Antibody variants against an HTH iclR-type domain-containing protein

The target was an HTH iclR-type domain-containing protein from Chloroflexota.

Target sequence: MGRKQDDRRLDEILAAILRQSEQKAGSIATQLGLDDKTIQRALVQLEDRGDLLFQDDKGRLSWFGQRK

Starting antibody Fv, with heavy and light chains each numbered sequentially: VH: EVQLVQSGAEVKKPGSSVKVSCKASGGTFRNYAYSWVRQAPGQGLEWMGVIVPVFDYTNYAQKFQGRVTITADESTSTAYMELSSLRSEDTAVYYCARSRSPPEALKSWGQGTLVTVSS VL: NFMLTQPHSVSESPGKTVTISCTRSSGSIGTLPVQWYQQRPGSAPTTVIYENSKRPSGVPDRFSGSIDSSSNSASLTISGLKTEDEADYYCQSLDVDTLYQVFGGGTKLTVL

This is the structural model for those sequences.
């Protein structure tokens, strides 16, 4: 149950990153009704899942693919 | 603002290899995606593969798997594409192009490198 | 894997409007960004539309992009056609499963 809900949350965050470029983690959190700790934990979980995430010096997120 | 400058045209024999360079200026080289796209005479654009230096990540179109190698040299801000076992149908203009990330637009393109494969 | 299918050619008179379609064979169009490139003879492509409908700086507002979910297609619309718009046009999107950049076959626009 928790793992399925976590994956669904992670997919929503990933979809937001992919939908529009140059978004910061805080903007995505606001769009999805998440607090800052939740979005930051989710970004780590996405990386653990194999998602290649990059955050530039202005905090803007990009997805570069998935490593398996 | 960013410029991608490619190496010059090449004439190659069938069975040989070609290595095309793409020197980037502007931005932090390792933080972008560098794609190679070719265009045979009178034909459309054909994606060959990508390198993302910050992740040491490459991905190749299935058609070129085993014949293409894409590399990057961060010290010279240069991406390379090497295509082996050349055939006449590999005659094309080869472009490098840069995007912020793979889903995003290829907003910077090199000038193209004509590779002619003939005996 | 999916393909992006474009008409081979379209033509229209100066001052008129043309629409170039880009139909995705499987999966939903526009879930990942759709880009449009213009390529004039002898030149590298340039971006005219990104993220389905956005214009880079310097691209006139007579260029527009849209998504039609019912036909599973993207469209590039050019209004007020000028002779300098005569070029090849390509749509492009990423395949999230393979991470391939998928290009449409290209459309030759003739302005008569």
């Amino acid at each position: 149950m928790g793992r399925k809900q976590d994956d669904r949350r992670l997919d929503e965050i990933l979809a937001a990153i992919l939908r529009q470029s140059e978004q910061k983690a805080g903007s995505i959190a606001t769009q999805l009704g998440l607090d800052d700790k939740t979005i930051q934990r989710a970004l780590v979980q996405l990386e653990d899942r194999g998602d290649l995430l990059f955050q530039d010096d202005k905090g803007r997120l990009s997805w570069f693919g998935q490593r398996k | 603002e960013v410029q991608l400058v490619q190496s010059g045209a090449e004439v190659k024999k069938p069975g040989s290899s070609v290595k095309v360079s793409c020197k980037a200026s502007g931005g932090t080289f390792r933080n972008y995606a560098y794609s190679w796209v070719r265009q045979a005479p009178g034909q459309g654009l054909e994606w060959m593969g990508v390198i993302v230096p910050v992740f040491d990540y490459t991905n190749y179109a299935q058609k070129f798997q085993g014949r293409v190698t894409i590399t990057a040299d961060e010290s010279t801000s240069t991406a390379y594409m090497e295509l082996s076992s050349l055939r006449s149908e590999d005659t094309a203009v080869y472009y490098c192009a840069r995007s912020r990330s793979p889903p995003e637009a290829l907003k910077s393109w090199g000038q193209g490198t004509l590779v002619t494969v003939s005996s | 894997n999916f393909m992006l299918t474009q008409p081979h050619s379209v033509s229209e008179s100066p001052g008129k409007t043309v629409t170039i379609s880009c139909t995705r064979s499987s999966g939903s169009i526009g879930t990942l960004p759709v880009q449009w490139y213009q390529q004039r003879p002898g030149s590298a492509p340039t971006t005219v539309i990104y993220e389905n409908s956005k214009r880079p700086s310097g691209v006139p507002d007579r260029f527009s992009g849209s998504i039609d979910s019912s036909s599973n297609s993207a469209s590039l619309t050019i209004s007020g056609l000028k002779t300098e718009d005569e070029a090849d046009y390509y749509c492009q999107s990423l395949d999230v499963d393979t991470l391939y950049q998928v290009f449409g076959g290209g459309t030759k626009l003739t302005v008569l």

All structures and binding changes described here were computed rather than measured.

Taken as a pair, heavy p.Tyr57Trp + heavy p.Arg100Tyr appeared to disfavor predicted binding relative to the starting design. Heavy Tyr57 had rested against target Leu52, while heavy Arg100 formed a salt bridge with target Asp56. The variant could not be placed reliably. Losing the charge pair may have hurt, but so may the bulkier tryptophan.

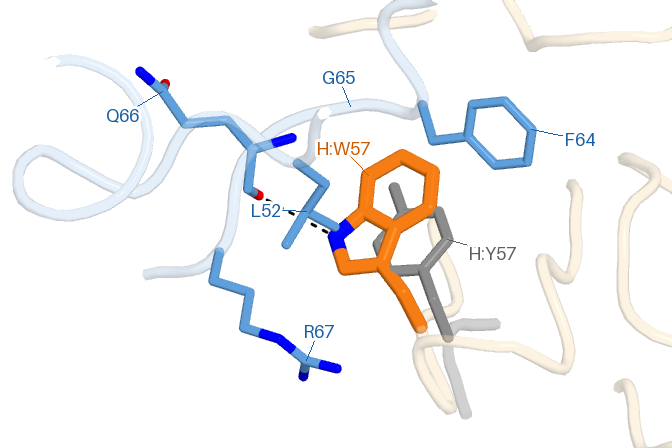
Heavy p.Tyr57Trp is shown with the old side chain in gray, the new one in orange and target residues, including Leu52 and Phe64, in blue. Dashes in these pictures mark polar contacts in a single prediction; the description keeps to bonds found in a majority of the models.

The complex bearing heavy p.Pro103Met + light p.Leu99Asn was predicted to be looser than with the current lead, still the starting design. Heavy Pro103 had contacted target Leu18 and Trp63, and light Leu99 target Trp63 and Gly65. The new geometry was uncertain, though a more flexible loop or a lost nonpolar contact could account for the decline.

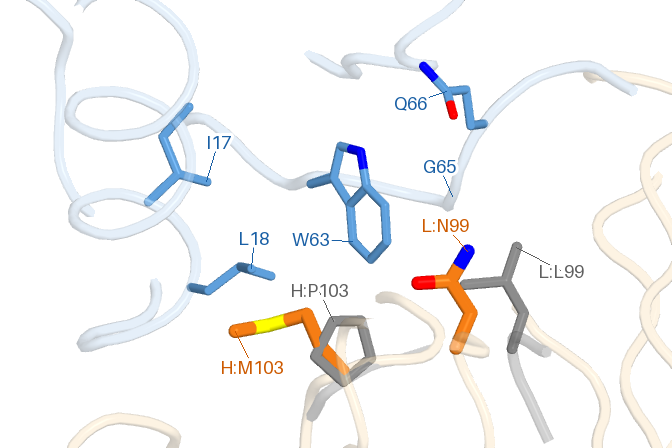
Heavy p.Pro103Met + light p.Leu99Asn are shown near target Leu18, Trp63 and Gly65.

With heavy p.Val52Lys + heavy p.Tyr57Phe in place, modelled binding fell. Heavy Val52 had lain against target Phe64, and heavy Tyr57 against target Leu52. No dependable structure emerged. Burying a lysine charge is often costly, but its effect could not be separated from removing the tyrosine hydroxyl.

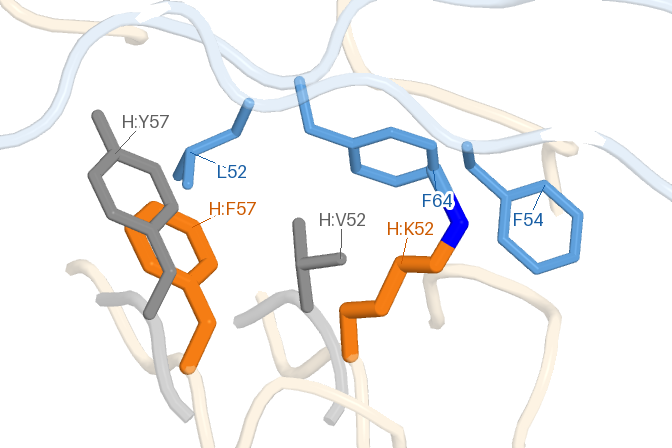
Heavy p.Val52Lys + heavy p.Tyr57Phe appear beside target Leu52, Phe54 and Phe64.

Together, heavy p.Phe55Ser + heavy p.Pro102Asp appeared to weaken computed binding. Heavy Phe55 had nestled among target Leu52, Phe54 and Phe64, and heavy Pro102 also met that Phe64. The variant's contacts were unresolved, but a small polar residue and an acid were plausibly poor partners for this hydrophobic patch.

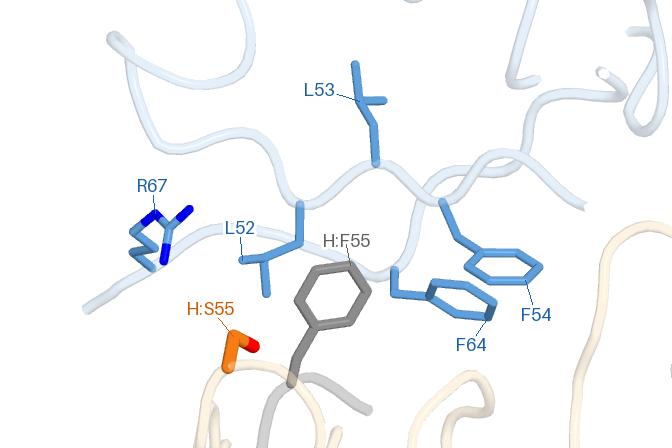
Heavy p.Phe55Ser is drawn with target Leu52, Phe54, Phe64 and Arg67.

The modelled complex carrying heavy p.Tyr57Val + light p.Pro33Tyr was likely about as tight as the current lead's. Heavy Val57 kept little contact with target Leu52. Where light Pro33 had only grazed target Leu18, tyrosine lay along target Leu18, Arg19 and Gln20 and hydrogen-bonded to the nearby backbone. These added contacts brought no net gain, and the pair was not kept.

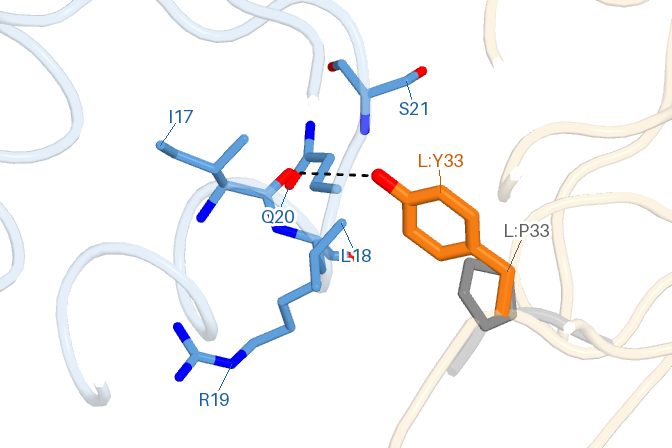
Light p.Pro33Tyr is shown alongside target Ile17 through Ser21.

With light p.Pro33Ile alone, predicted binding dropped. The proline's glancing contact with target Leu18 hardly explained this, and the isoleucine could not be positioned with confidence. One possibility was that a side chain branching so close to the backbone fitted this loop poorly.

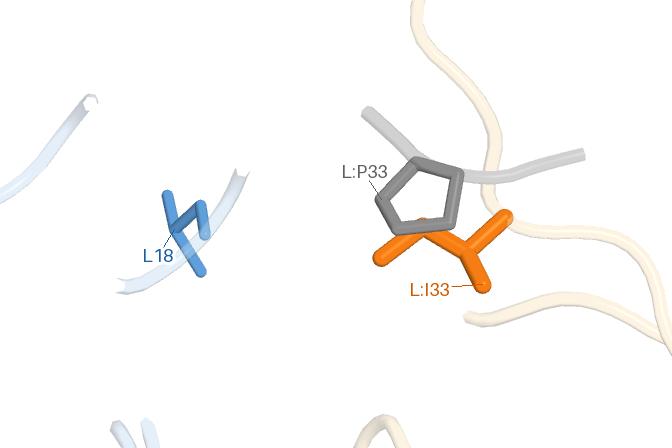
Light p.Pro33Ile appears next to target Leu18.

Taken on its own, light p.Lys54Gln appeared binding-neutral in the model. The lysine had just brushed target Gln20, and the glutamine made no lasting contact, suggesting a peripheral position. The current lead was retained.

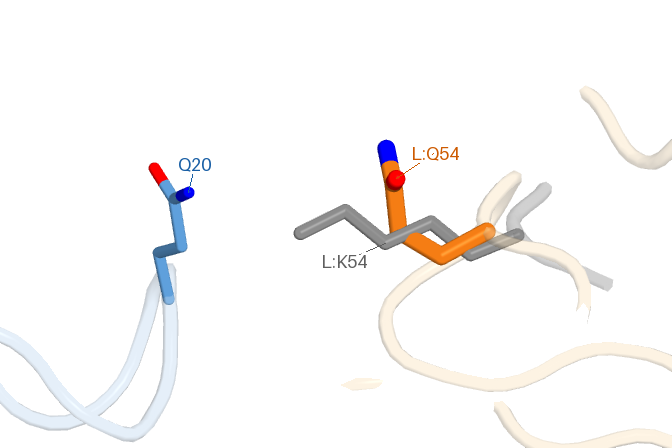
Light p.Lys54Gln is drawn with target Gln20.

The complex with heavy p.Pro103Leu + light p.Leu99Ile was expected to be looser than the current lead's. Both original residues had leaned on target Trp63, and their replacements had no trustworthy placement. Since both substitutions were nonpolar, hydrophobic character alone seemed insufficient around this ring.

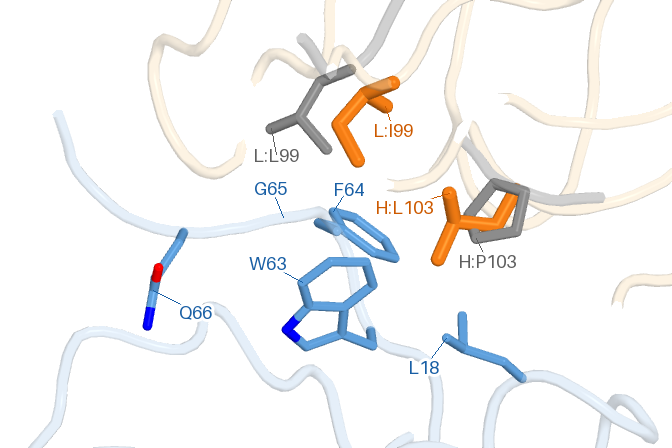
Heavy p.Pro103Leu + light p.Leu99Ile are shown around target Leu18, Trp63 and Gly65.

With heavy p.Ser101Asp + light p.Pro33Leu in place, computed binding declined. Heavy Ser101 had sat against target Phe64, while light Pro33 skimmed target Leu18. The new arrangement was unclear. A carboxylate beside an aromatic face may have been unfavorable, though the light-chain substitution could also have been responsible.

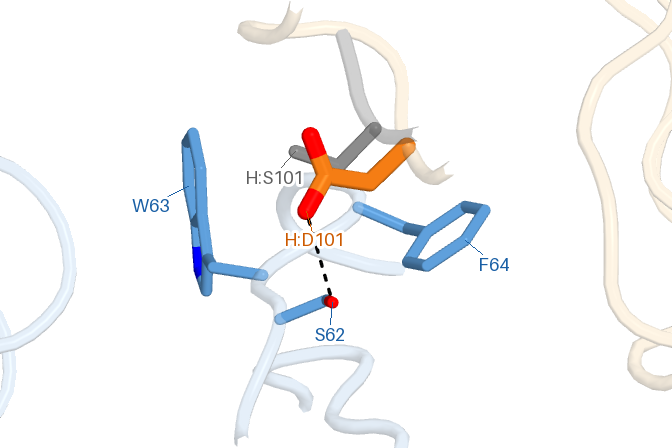
Heavy p.Ser101Asp appears with target Ser62, Trp63 and Phe64.

In combination, heavy p.Pro102Met + heavy p.Pro103Arg appeared to disfavor modelled binding. These adjacent prolines had covered target Phe64, Trp63 and Leu18, and no reliable binding mode was found without them. Proline restricts the backbone, so two flexible residues may have unsettled the heavy chain's third binding loop.

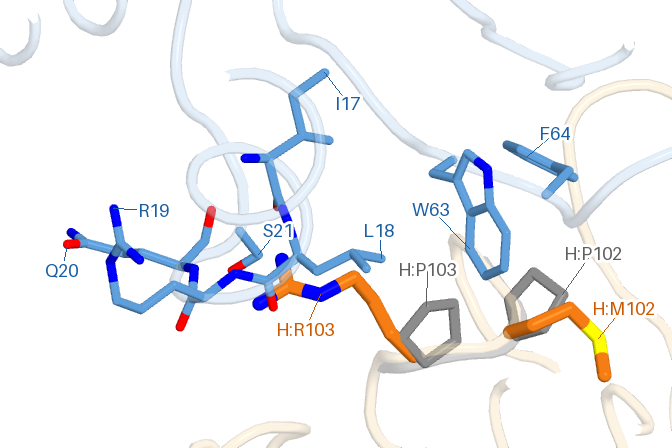
Heavy p.Pro102Met + heavy p.Pro103Arg are overlaid on the earlier design's pose near target Leu18, Trp63 and Phe64.

The complex bearing only heavy p.Pro103Leu was predicted to be looser than with the current lead. Whether leucine preserved the contacts with target Leu18 and Trp63 could not be determined. This variant isolated a cost at heavy position 103, and a need for proline's compact, rigid ring would fit the methionine and arginine results too.

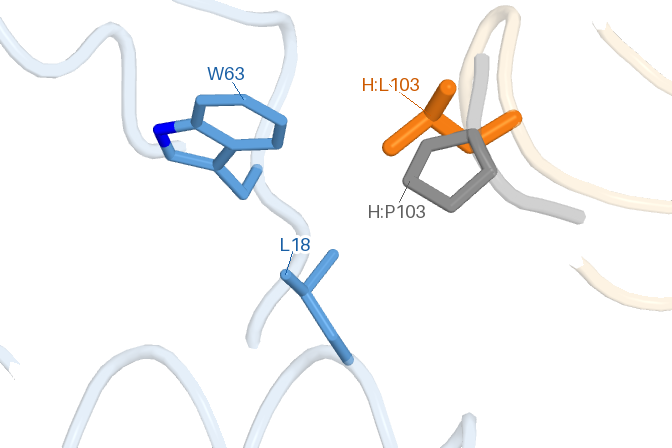
Heavy p.Pro103Leu is shown beside target Leu18 and Trp63.

With heavy p.Tyr32His + heavy p.Tyr57Thr in place, predicted binding rose sharply, and this variant became the current lead. Heavy His32, like the tyrosine before it, scarcely reached target Phe64, while heavy Thr57 gave up most of the packing against target Leu52. The contacts did not explain the gain, and neither substitution could be credited alone.

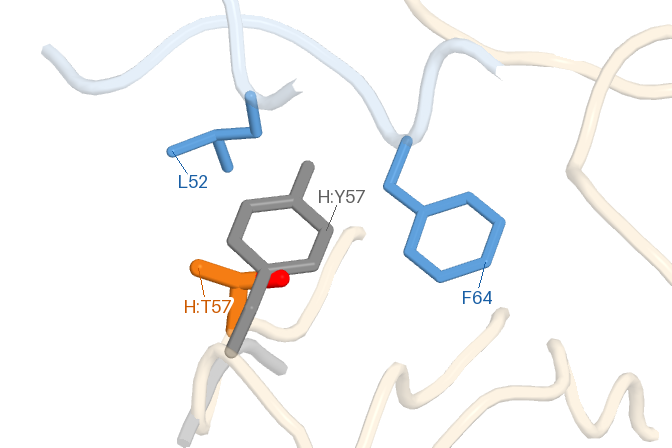
Heavy p.Tyr57Thr is drawn with target Leu52 and Phe64.

Taken together, heavy p.Phe55Val + heavy p.Ser101Ile appeared to disfavor computed binding strongly against the new lead. Heavy Phe55 had spanned target Leu52 and Phe64, with heavy Ser101 also against the latter. The variant's structure was uncertain, but valine may have been too short to cover the patch, or isoleucine too large for the serine's space.

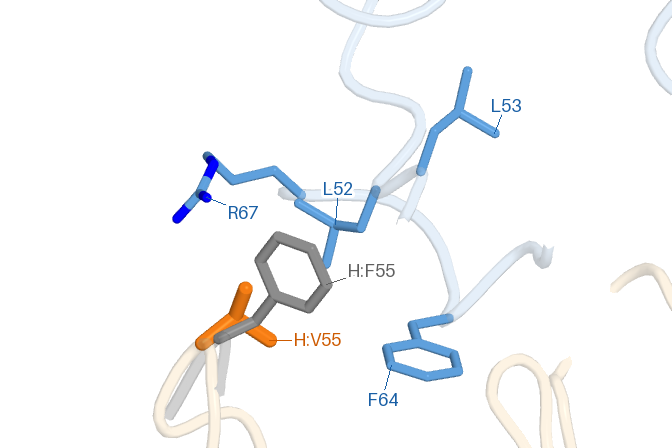
Heavy p.Phe55Val is superimposed on the earlier design's pose beside target Leu52 and Phe64.

The complex carrying heavy p.Asn59Trp + heavy p.Glu104Leu was predicted to be about as tight as the current lead's. Heavy Asn59 had hardly reached target Lys68, whereas tryptophan packed against it and target Gly65. Heavy Leu104 kept the contact with target Ser21 and removed a negative charge near target Glu22. Although this chemistry looked helpful, it gave no net benefit, and neither substitution was carried forward.

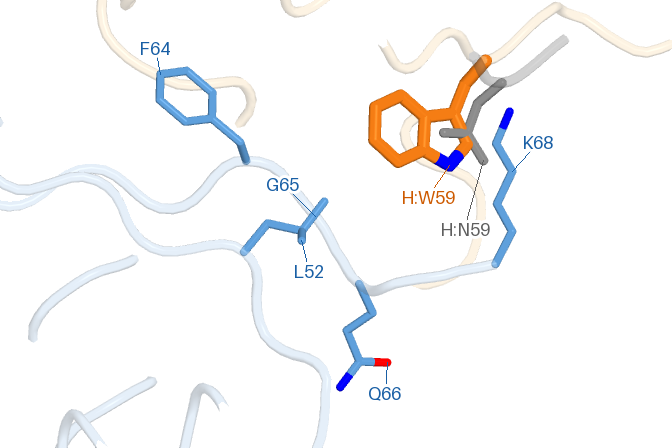
Heavy p.Asn59Trp appears near target Gly65 and Lys68.

With heavy p.Val52Tyr + light p.Glu51Asn in place, modelled binding fell steeply. Heavy Tyr52 still met target Phe64. Light Glu51 had touched target Gln20 and hydrogen-bonded to the side chain and backbone of target Ser21, whereas asparagine bonded to the backbone of target Arg19. Losing the serine bonds was a plausible cause, although the larger tyrosine may have contributed.

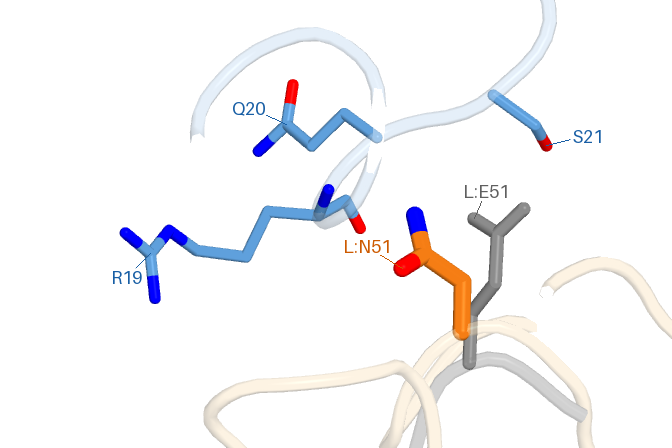
Light p.Glu51Asn is shown with target Arg19, Gln20 and Ser21.

On its own, light p.Leu99Glu appeared to favor predicted binding, and it joined the current lead. Glutamate preserved leucine's packing against target Trp63 and Gly65 and added a hydrogen bond to the backbone of target Gln66. Its methylene groups probably supplied the nonpolar contact while its carboxylate reached a polar partner.

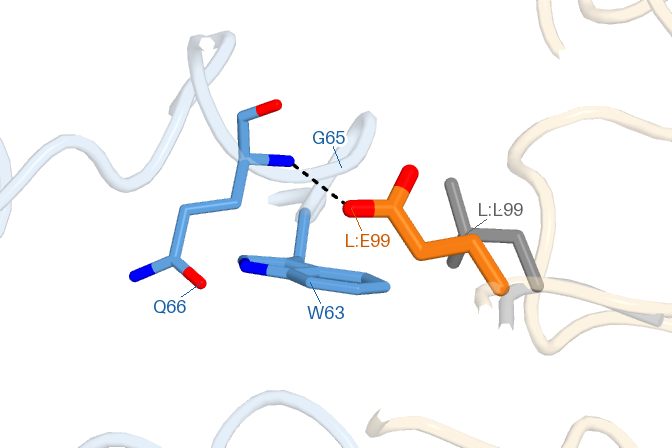
Light p.Leu99Glu is drawn beside target Trp63, Gly65 and Gln66.

The complex bearing light p.Pro33Ile + light p.Glu99Asn was expected to be far looser than the current lead's. Light residue 33 shifted from target Leu18 to Arg19, and light Leu32 also lost its hold on that leucine. The shorter light Asn99 lacked the bond to target Gln66 and only grazed target Trp63 and Gly65. Both substitutions may therefore have contributed.

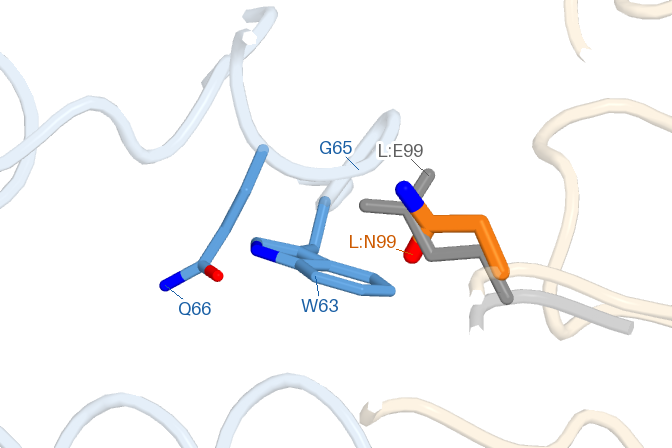
Light p.Glu99Asn appears with target Trp63, Gly65 and Gln66.

With light p.Leu32Ile + light p.Asn52Phe in place, computed binding rose, and both were kept. Light Ile32 maintained the contact with target Leu18, while light Phe52 lay against target Arg19, where asparagine had found no steady partner. Light Pro33 also gained target Arg19, and light Val96 gained target Leu18 as heavy Pro103 released it. An aromatic ring suits arginine's long, flat-ended side chain, but its share of the gain was not isolated.

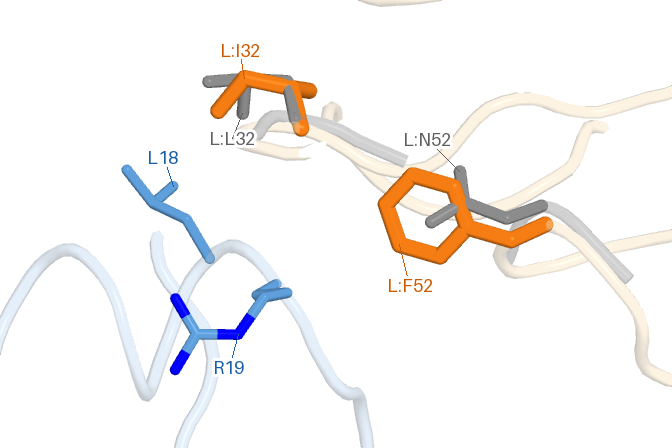
Light p.Leu32Ile + light p.Asn52Phe are shown with target Leu18 and Arg19.

This last variant was the best overall, with predicted binding far better than at the start. It carried heavy p.Tyr32His + heavy p.Tyr57Thr + light p.Leu32Ile + light p.Asn52Phe + light p.Leu99Glu.

Final sequence: VH: EVQLVQSGAEVKKPGSSVKVSCKASGGTFRNHAYSWVRQAPGQGLEWMGVIVPVFDTTNYAQKFQGRVTITADESTSTAYMELSSLRSEDTAVYYCARSRSPPEALKSWGQGTLVTVSS VL: NFMLTQPHSVSESPGKTVTISCTRSSGSIGTIPVQWYQQRPGSAPTTVIYEFSKRPSGVPDRFSGSIDSSSNSASLTISGLKTEDEADYYCQSLDVDTEYQVFGGGTKLTVL

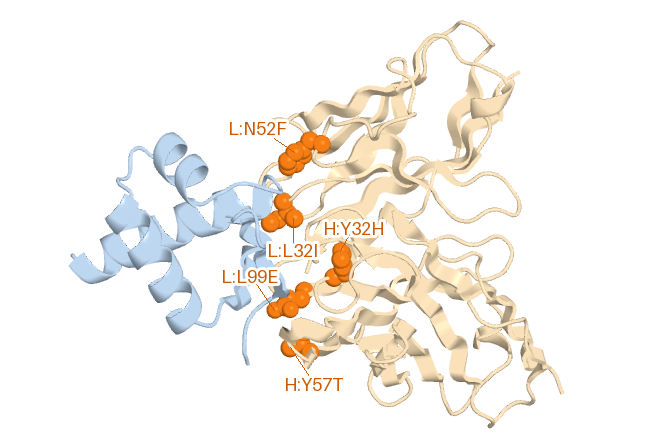
The whole final complex is shown with the target in pale blue, the binder in pale orange and side chains that differ from the start as orange spheres.

The predictions favored a binder that covered target Leu52, Phe54 and Phe64 with nonpolar heavy Val52 and Val54 and aromatic heavy Phe55. Small heavy Ser101 and rigid heavy Pro102 and Pro103 fitted against target Phe64 and Trp63. Nonpolar light Ile32, Pro33, Leu94 and Val96 and aromatic light Phe52 covered target Leu18, Arg19 and Trp63. The polar anchors were heavy Arg100 with target Asp56, light Glu51 with target Ser21, and light Glu99 with the backbone of target Gln66. Heavy His32 and Thr57 were favored as a pair despite making little contact.

The clearest things to avoid were leucine at heavy 103 and isoleucine at light 33, each unfavorable alone in the model. With less certainty, because the evidence came from pairs, the predictions also argued against shrinking heavy Phe55, placing charge or extra bulk at heavy 52, 101 or 102, and giving up the polar anchors.